# Mutating a nanobody against a putative ribosomal subunit interface protein

Target, a putative ribosomal subunit interface protein from Sutterellaceae (possibly a single domain): MAQALQVTFHGISRSEAVEQAIQKELNDLSKFDRNLGPCHATITQEGHQTMGAYTVRVTIVASGSDLVVSRTNNDVMLAIREAFDTLRRSVKDAAEKLRGH

Starting nanobody, numbered sequentially along its chain: QVQLVESGGGLVQAGDSLRLSCAASGRTFSLYASGWFRQALGKEREFVAVIFLSDGFPYYTDSVKGRFTISRDNAKNTVYLQMNSLKPEDTAVYYCARTTSDERIVRVGPENFDYWGQGTQVTVSS

Backbone model:
Amino acid sequence: MAQALQVTFHGISRSEAVEQAIQKELNDLSKFDRNLGPCHATITQEGHQTMGAYTVRVTIVASGSDLVVSRTNNDVMLAIREAFDTLRRSVKDAAEKLRGH
Amino acid sequence: QVQLVESGGGLVQAGDSLRLSCAASGRTFSLYASGWFRQALGKEREFVAVIFLSDGFPYYTDSVKGRFTISRDNAKNTVYLQMNSLKPEDTAVYYCARTTSDERIVRVGPENFDYWGQGTQVTVSS
Repeated sequence: MAQALQVTFHGISRSEAVEQAIQKELNDLSKFDRNLGPCHATITQEGHQTMGAYTVRVTIVASGSDLVVSRTNNDVMLAIREAFDTLRRSVKDAAEKLRGH
Repeated sequence: QVQLVESGGGLVQAGDSLRLSCAASGRTFSLYASGWFRQALGKEREFVAVIFLSDGFPYYTDSVKGRFTISRDNAKNTVYLQMNSLKPEDTAVYYCARTTSDERIVRVGPENFDYWGQGTQVTVSS
């Protein structure tokens, strides 16, 4: 599957480790939906007023519609995990509703 | 119960700007996201923009990126859609919508929004 991923950083330097973590999460998500559209992730660190908080925003087409998620955590890797956990839950719930359960 | 009232529509020329407003009243404390949809004559209602009310994060359909800006004023329970560089293809009835779903994630299809306004007409002539 050729899945396009674009990662944008605001208020923080580009990090290969962050990009790789997002790619891994996206690969795991693709196990639940083989027809994922392009994924855009934005990592924002709030500036001088918010110490250490990172906001991860992900947009992706999944299950036939655009999904938009936003998660904030002091640990950027946890914010990524939480965002993709939320996405996986949404994809799983949609599959269950399609089956009529 | 939530009531949504749109305003700011009208007839304009291509290249003009308009700002739409959506005022919410009633039990608004459980609203998590607000969106704009539009419906052109003979077409299905389509997503335009959404904003998370807690942090102001916006998301746009591709055809309006760079031209439209969604914003919010939580003190007034109002959401705005600033529409710049309008094109005849933007002609539609514009609907404000709000959801009580999970503010952490929004599916941007119309079936995922709980409250709707009556709509305001925007007409862009060439």

None of these binders has been made or tested, and every structure and binding effect is a prediction.

## Mutant 1: I105N, V106T, R107E

In the binder's CDR3, Ile105 rests against target Leu67, Val69, Thr86 and Leu87, and Val106 pairs backbone to backbone with target Val68. Binder Arg107 lies along target Leu67 and hydrogen-bonds to Ala62, Ser65 and Ser90.

The model suggests that these mutations lower affinity. The mutant cannot be placed reliably on the target. Polar groups probably suit the hydrophobic surface around target Leu67 poorly, and glutamate cannot donate arginine's hydrogen bonds, but no single mutation is isolated.

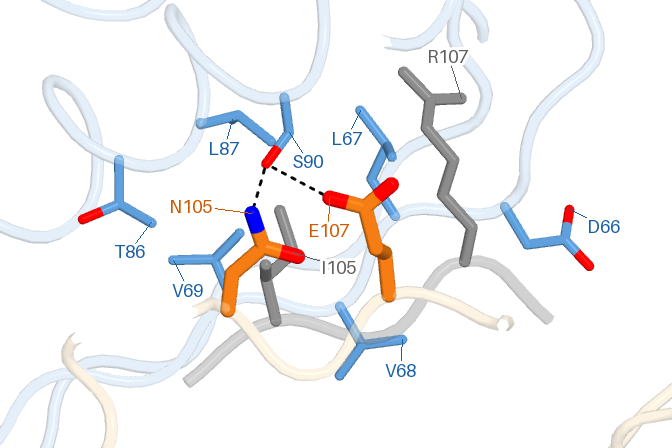
R107E and I105N near target Leu67, Val69, Thr86 and Ser90, with old side chains gray, new ones orange and target residues blue. These views use one predicted model apiece and draw its polar contacts as dashes; the text counts only contacts that most of the models share.

## Mutant 2: V108N

Binder Val108, in CDR3, touches target Asp66 and shares a backbone hydrogen bond with it.

V108N is a predicted loss for binding, and no dependable complex emerges. Valine's β-branched side chain favors an extended backbone, so asparagine may be less able to hold the loop against the target strand.

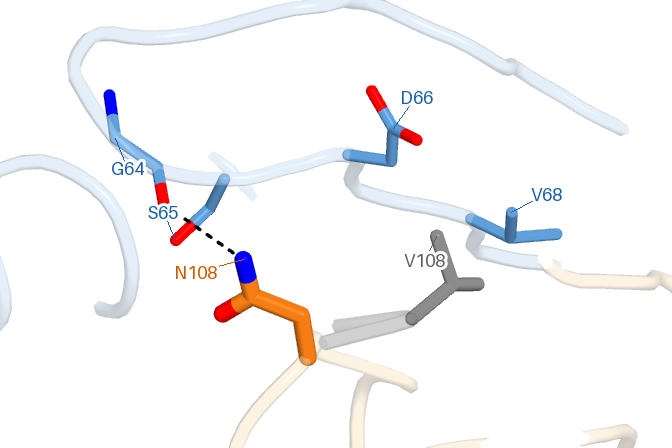
V108N beside target Ser65, Asp66 and Val68.

## Mutant 3: R104Q

Binder Arg104, also in CDR3, forms a backbone hydrogen bond with target Ser70 and leans on Arg71. Its positive charge sits close to those of target Arg71 and Arg89.

With R104Q installed, the nanobody is expected to be a roughly equivalent binder. Gln104 keeps the Ser70 bond and the Arg71 contact, while binder Arg107 picks up a contact with target Ser65. Removing the like charge brings no clear benefit, which suggests that this position contributes mainly through its backbone. The starting design remains the current lead.

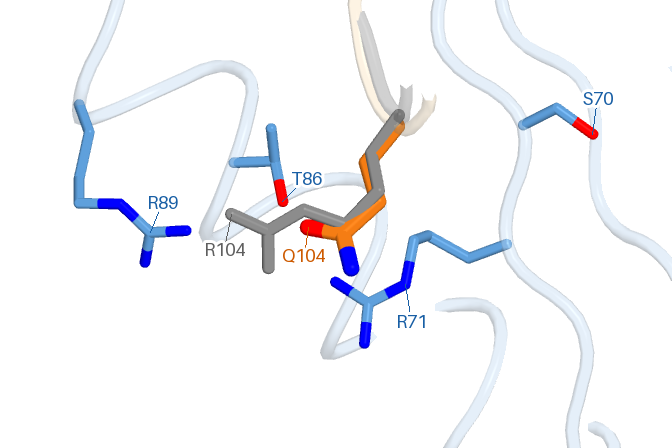
R104Q near target Ser70, Arg71 and Arg89.

## Mutant 4: Y59S

Binder Tyr59, in CDR2, covers target Thr59, Asp66 and Val68 and hydrogen-bonds to Asp66.

For this binder, Y59S is predicted to hinder binding. Its position on the target becomes uncertain. Serine keeps a hydroxyl but is probably too short to reach Asp66 or replace the ring's coverage of the target strands.

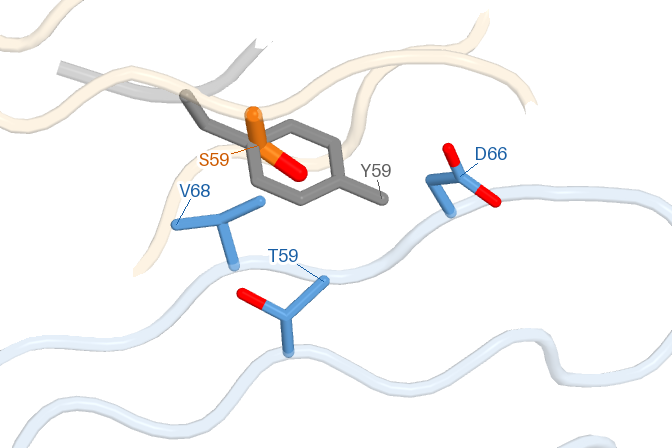
Y59S opposite target Thr59, Asp66 and Val68.

## Mutant 5: Y59L, R104I

Leucine replaces the binder tyrosine that spans target Thr59, Asp66 and Val68. Isoleucine replaces the binder arginine beside target Ser70 and Arg71.

In this model, the pair appears to leave the binder worse at binding the target, with no trustworthy arrangement of the chains. Leucine is hydrophobic but lacks tyrosine's flat ring and hydroxyl. That is a plausible cause, although Ile104 may contribute too.

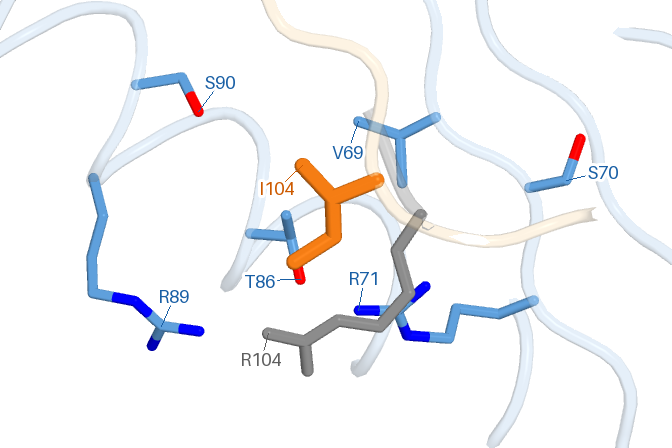
R104I near target Ser70, Arg71 and Arg89.

## Mutant 6: F52V, Y59N, R107D

Binder Phe52, in CDR2, touches target Val68, as does Tyr59. Binder Arg107 reaches across target Leu67 to Ser90.

The model suggests weaker affinity for this mutant and finds no convincing fit. Shrinking both rings probably uncovers target Val68, while aspartate puts a short, charged side chain against Leu67. These effects cannot be separated.

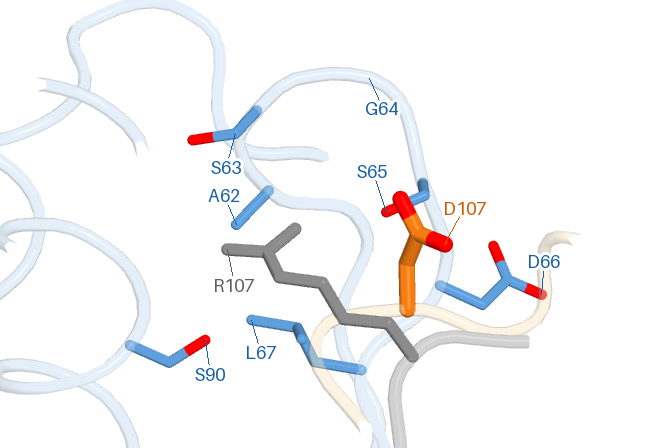
R107D near target Ser65, Leu67 and Ser90, with the mutant laid onto the earlier design's pose.

## Mutant 7: F57Q, R107Q

Binder Phe57, in CDR2, lies against target Arg57 and Val68. Binder Arg107 contacts target Leu67 and hydrogen-bonds with the surrounding residues.

Together, the glutamines are a computed loss for binding, and the docking is unreliable. One removes an aromatic face suited to both arginine and valine, and the other removes reach and positive charge. Either could be responsible.

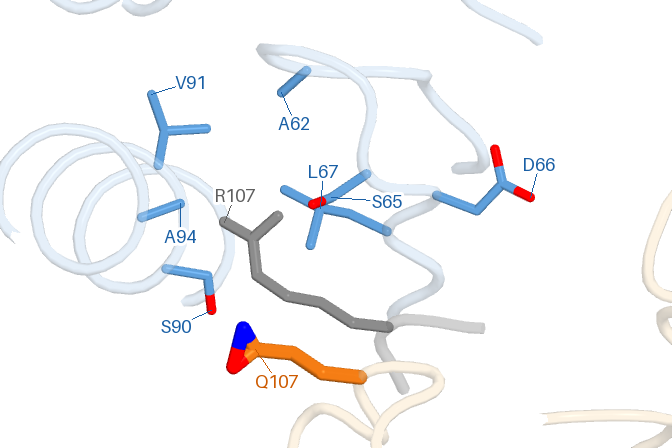
R107Q near target Ala62, Ser65, Leu67 and Ser90.

## Mutant 8: F52I, F57H

Both binder phenylalanines touch target Val68, and Phe57 also meets target Arg57.

With F52I and F57H installed, the nanobody is expected to be an inferior binder. No well-defined complex forms in the model. Isoleucine keeps hydrophobicity and histidine keeps a ring, yet together they apparently cannot replace the broad, nonpolar cover over Val68.

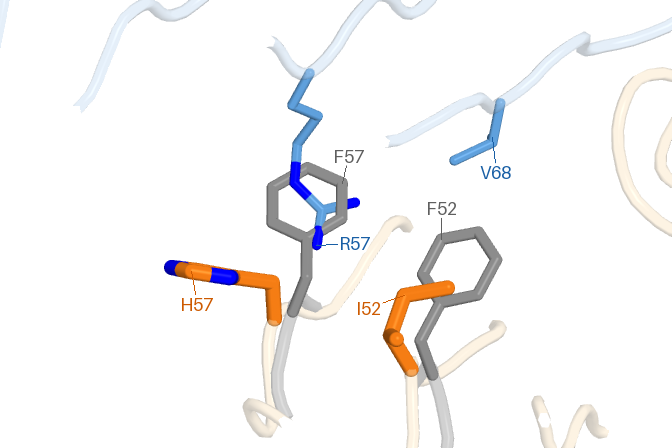
F57H and F52I beside target Arg57 and Val68.

## Mutant 9: V108T

Binder Val108 sits against target Asp66, with their backbones hydrogen-bonded. Threonine exchanges one of its methyl groups for a hydroxyl.

For this binder, V108T is predicted to help binding. Thr108 preserves the existing contacts and adds a side-chain hydrogen bond to the backbone of Asp66. It likely succeeds where asparagine did not because it supplies a polar group while retaining valine's branched shape. This mutant becomes the current lead.

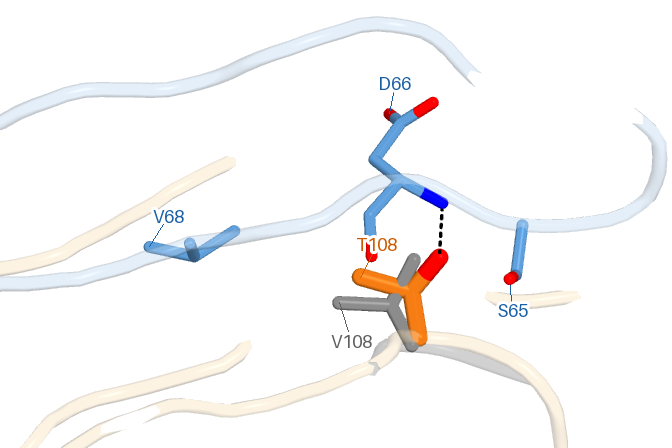
V108T beside target Ser65, Asp66 and Val68.

## Mutant 10: Y32P, R104Q, T108V

Binder Tyr32, in CDR1, has no lasting contact with the target. In the current lead, Arg104 touches target Arg71 but lacks its backbone bond to Ser70, and Thr108 hydrogen-bonds to target Asp66.

In this model, the three mutations appear to leave the binder much worse at binding. Pro32 makes no lasting contact either. Gln104 regains the Ser70 bond but loses Arg71, Val108 gives up the hydroxyl's bond, and binder Phe57 loses a contact it had gained with target Ser70. Undoing V108T probably accounts for part of the drop, but the contacts do not clearly explain its size.

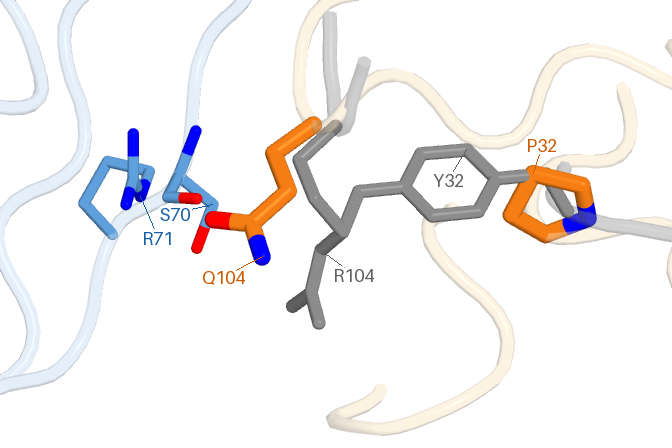
R104Q and Y32P, shown with target Ser70 and Arg71.

## Mutant 11: R104G, I105L

In the current lead, binder Arg104 leans on target Arg71, and binder Ile105 meets Thr86 and Leu87 on the target helix.

The model suggests that this pair raises affinity. Gly104 restores the backbone bond to target Ser70, and Leu105 touches Thr86 and Ser90. Glycine may let the loop settle against the strand without a like charge nearby, while leucine keeps a hydrophobic side chain on the helix. Neither is tested alone, and both join Thr108 in the current lead.

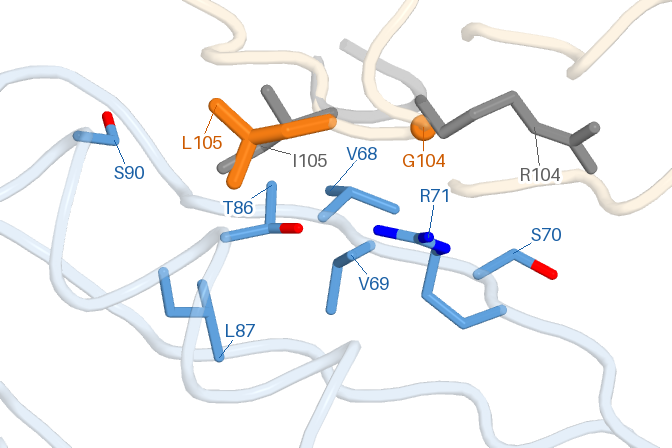
I105L and R104G near target Ser70, Arg71, Thr86 and Ser90.

## Mutant 12: Y32F, Y59V, T108S

Binder Tyr32 has no persistent target contact. Binder Tyr59 covers target Thr59 and Val68, and both it and Thr108 hydrogen-bonds to target Asp66.

This combination is a large predicted loss for binding, with no credible placement on the target. Val59 lacks the ring and hydroxyl, and Ser108 lacks β-branching. Both are plausible causes in light of the single mutants at those positions.

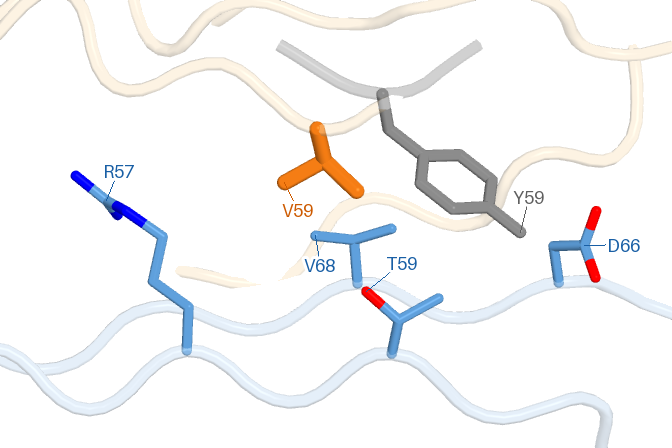
Y59V opposite target Thr59, Asp66 and Val68.

## Mutant 13: V106I, T108L

Binder Val106 and Thr108 pair through their backbones with target Val68 and Asp66, respectively. The hydroxyl of Thr108 also bonds to the Asp66 backbone.

With V106I and T108L installed, the nanobody is expected to be a far inferior binder. The model cannot settle on a complex. Leu108 has no hydroxyl, and the larger side chains may crowd the paired strands, though their separate effects are unknown.

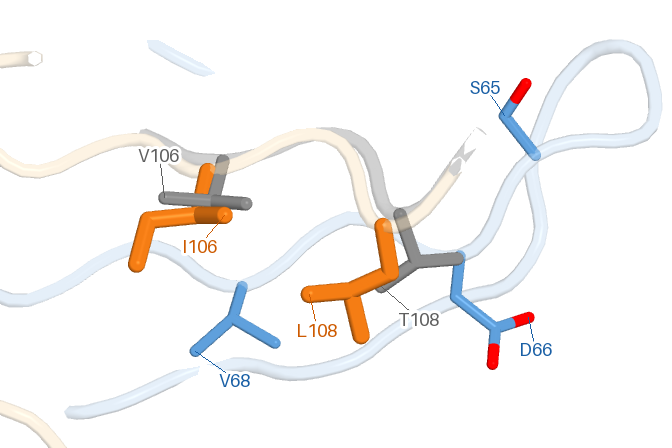
T108L and V106I along target Ser65, Asp66 and Val68.

## Mutant 14: F57E, Y59L, G104T

Binder Phe57 now touches target Arg57, Val68 and Ser70, next to Tyr59 on target Thr59, Asp66 and Val68. Binder Gly104 pairs with the backbone of target Ser70.

For this binder, these mutations are predicted to hinder binding severely, leaving its orientation unresolved. Glu57 could in principle pair with target Arg57, but any such benefit is probably outweighed by losing both rings over Val68. Thr104 may also restrict the loop.

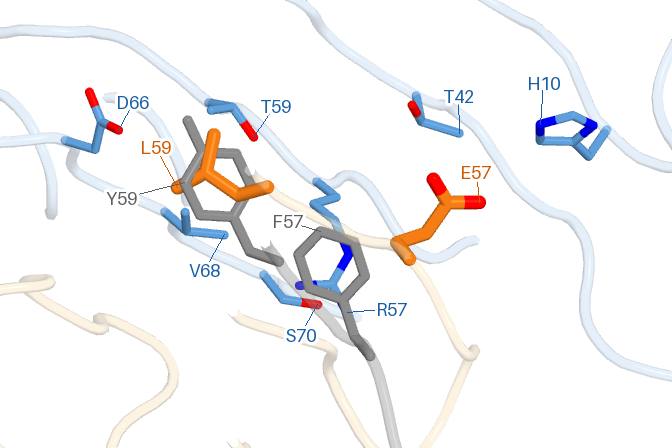
Y59L and F57E opposite target Arg57, Thr59, Asp66 and Val68.

## Mutant 15: Y32P, T100V, R107K

Neither binder Tyr32 nor Thr100, in CDR3, touches the target consistently. Binder Arg107 lies along target Leu67 and hydrogen-bonds to the side chain and backbone of Ser90.

In this model, the three mutations appear to leave the binder better at binding. Lys107 keeps the Leu67 contact but drops the Ser90 bonds, and binder Asp55 loses its hydrogen bond to target Ser70. Pro32 and Val100 make no lasting target contacts. The contacts therefore do not explain the gain, which might come from altered loop shape. All three mutations are carried into the current lead.

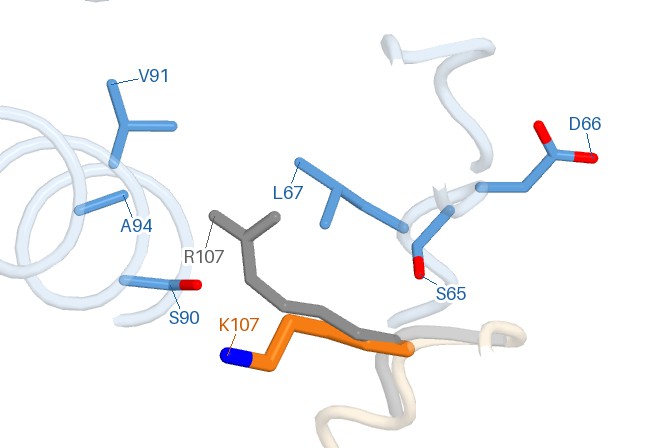
R107K near target Ser65, Leu67 and Ser90.

## Mutant 16: V106H, T108K

Binder Val106 pairs with the backbone of target Val68, and Thr108 holds target Asp66 through both backbone and hydroxyl.

The model suggests that this pair sharply lowers affinity, and it yields no reliable bound structure. Although lysine could complement the charge of Asp66, both replacements are bulkier and lack β-branching, which may disrupt the strand pairing. The current lead stands.

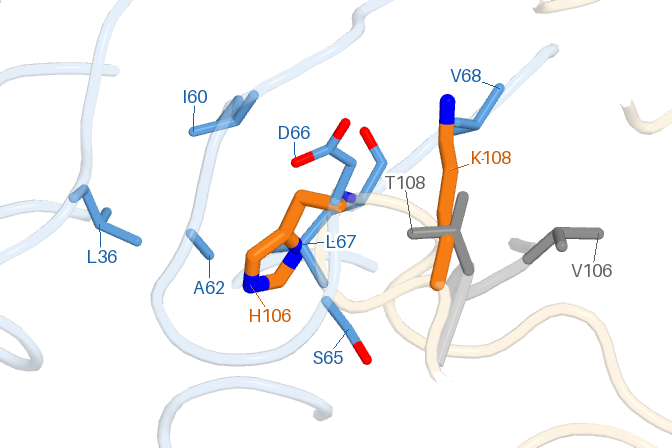
V106H and T108K near target Asp66, Leu67 and Val68, with the mutant laid onto the earlier design's pose.

## The best design

Mutant 15 is the best overall, carrying Y32P, T100V, R104G, I105L, R107K and V108T. It is predicted to bind far better than the starting nanobody, with moderate confidence in the modelled interface.

Final sequence: QVQLVESGGGLVQAGDSLRLSCAASGRTFSLPASGWFRQALGKEREFVAVIFLSDGFPYYTDSVKGRFTISRDNAKNTVYLQMNSLKPEDTAVYYCARTVSDEGLVKTGPENFDYWGQGTQVTVSS

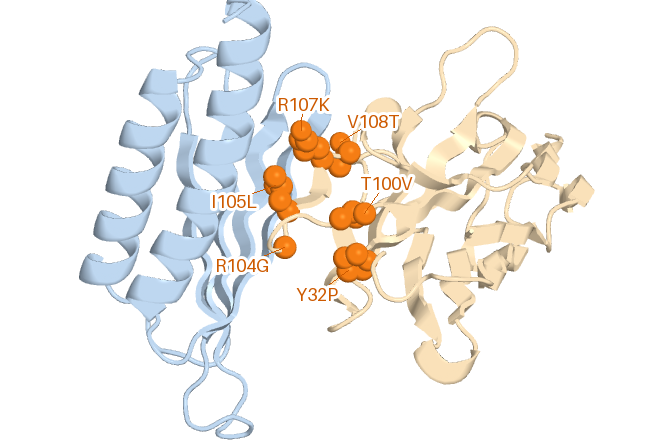
The whole final complex, with the target pale blue, the binder pale orange and side chains that differ from the start as orange spheres.

## What this target wants

The predictions favor a CDR3 that runs alongside the target strand, with binder positions 104, 106 and 108 bonding to the backbones of Ser70, Val68 and Asp66. Compact, β-branched residues suit 106 and 108, particularly valine at 106 and threonine at 108. Position 104 needs no positive charge and accommodates glycine.

Between these, the favored designs keep a hydrophobic residue at 105 against target Thr86 and a long, basic one at 107 along Leu67. In the final model, binder Glu103 also forms salt bridges with target Arg71 and Arg89, and Asp55 with Arg57, though neither acidic residue is tested by mutation.

In CDR2, the predictions favor keeping Phe52 on target Val68, Phe57 on Arg57, and Tyr59 across Thr59, Asp66 and Val68. They argue against replacing these rings with smaller or more polar side chains, placing acids at 107, or adding bulk at 106 and 108. Among these warnings, only the loss of Tyr59 is supported by a single mutation, and the rest come from combinations.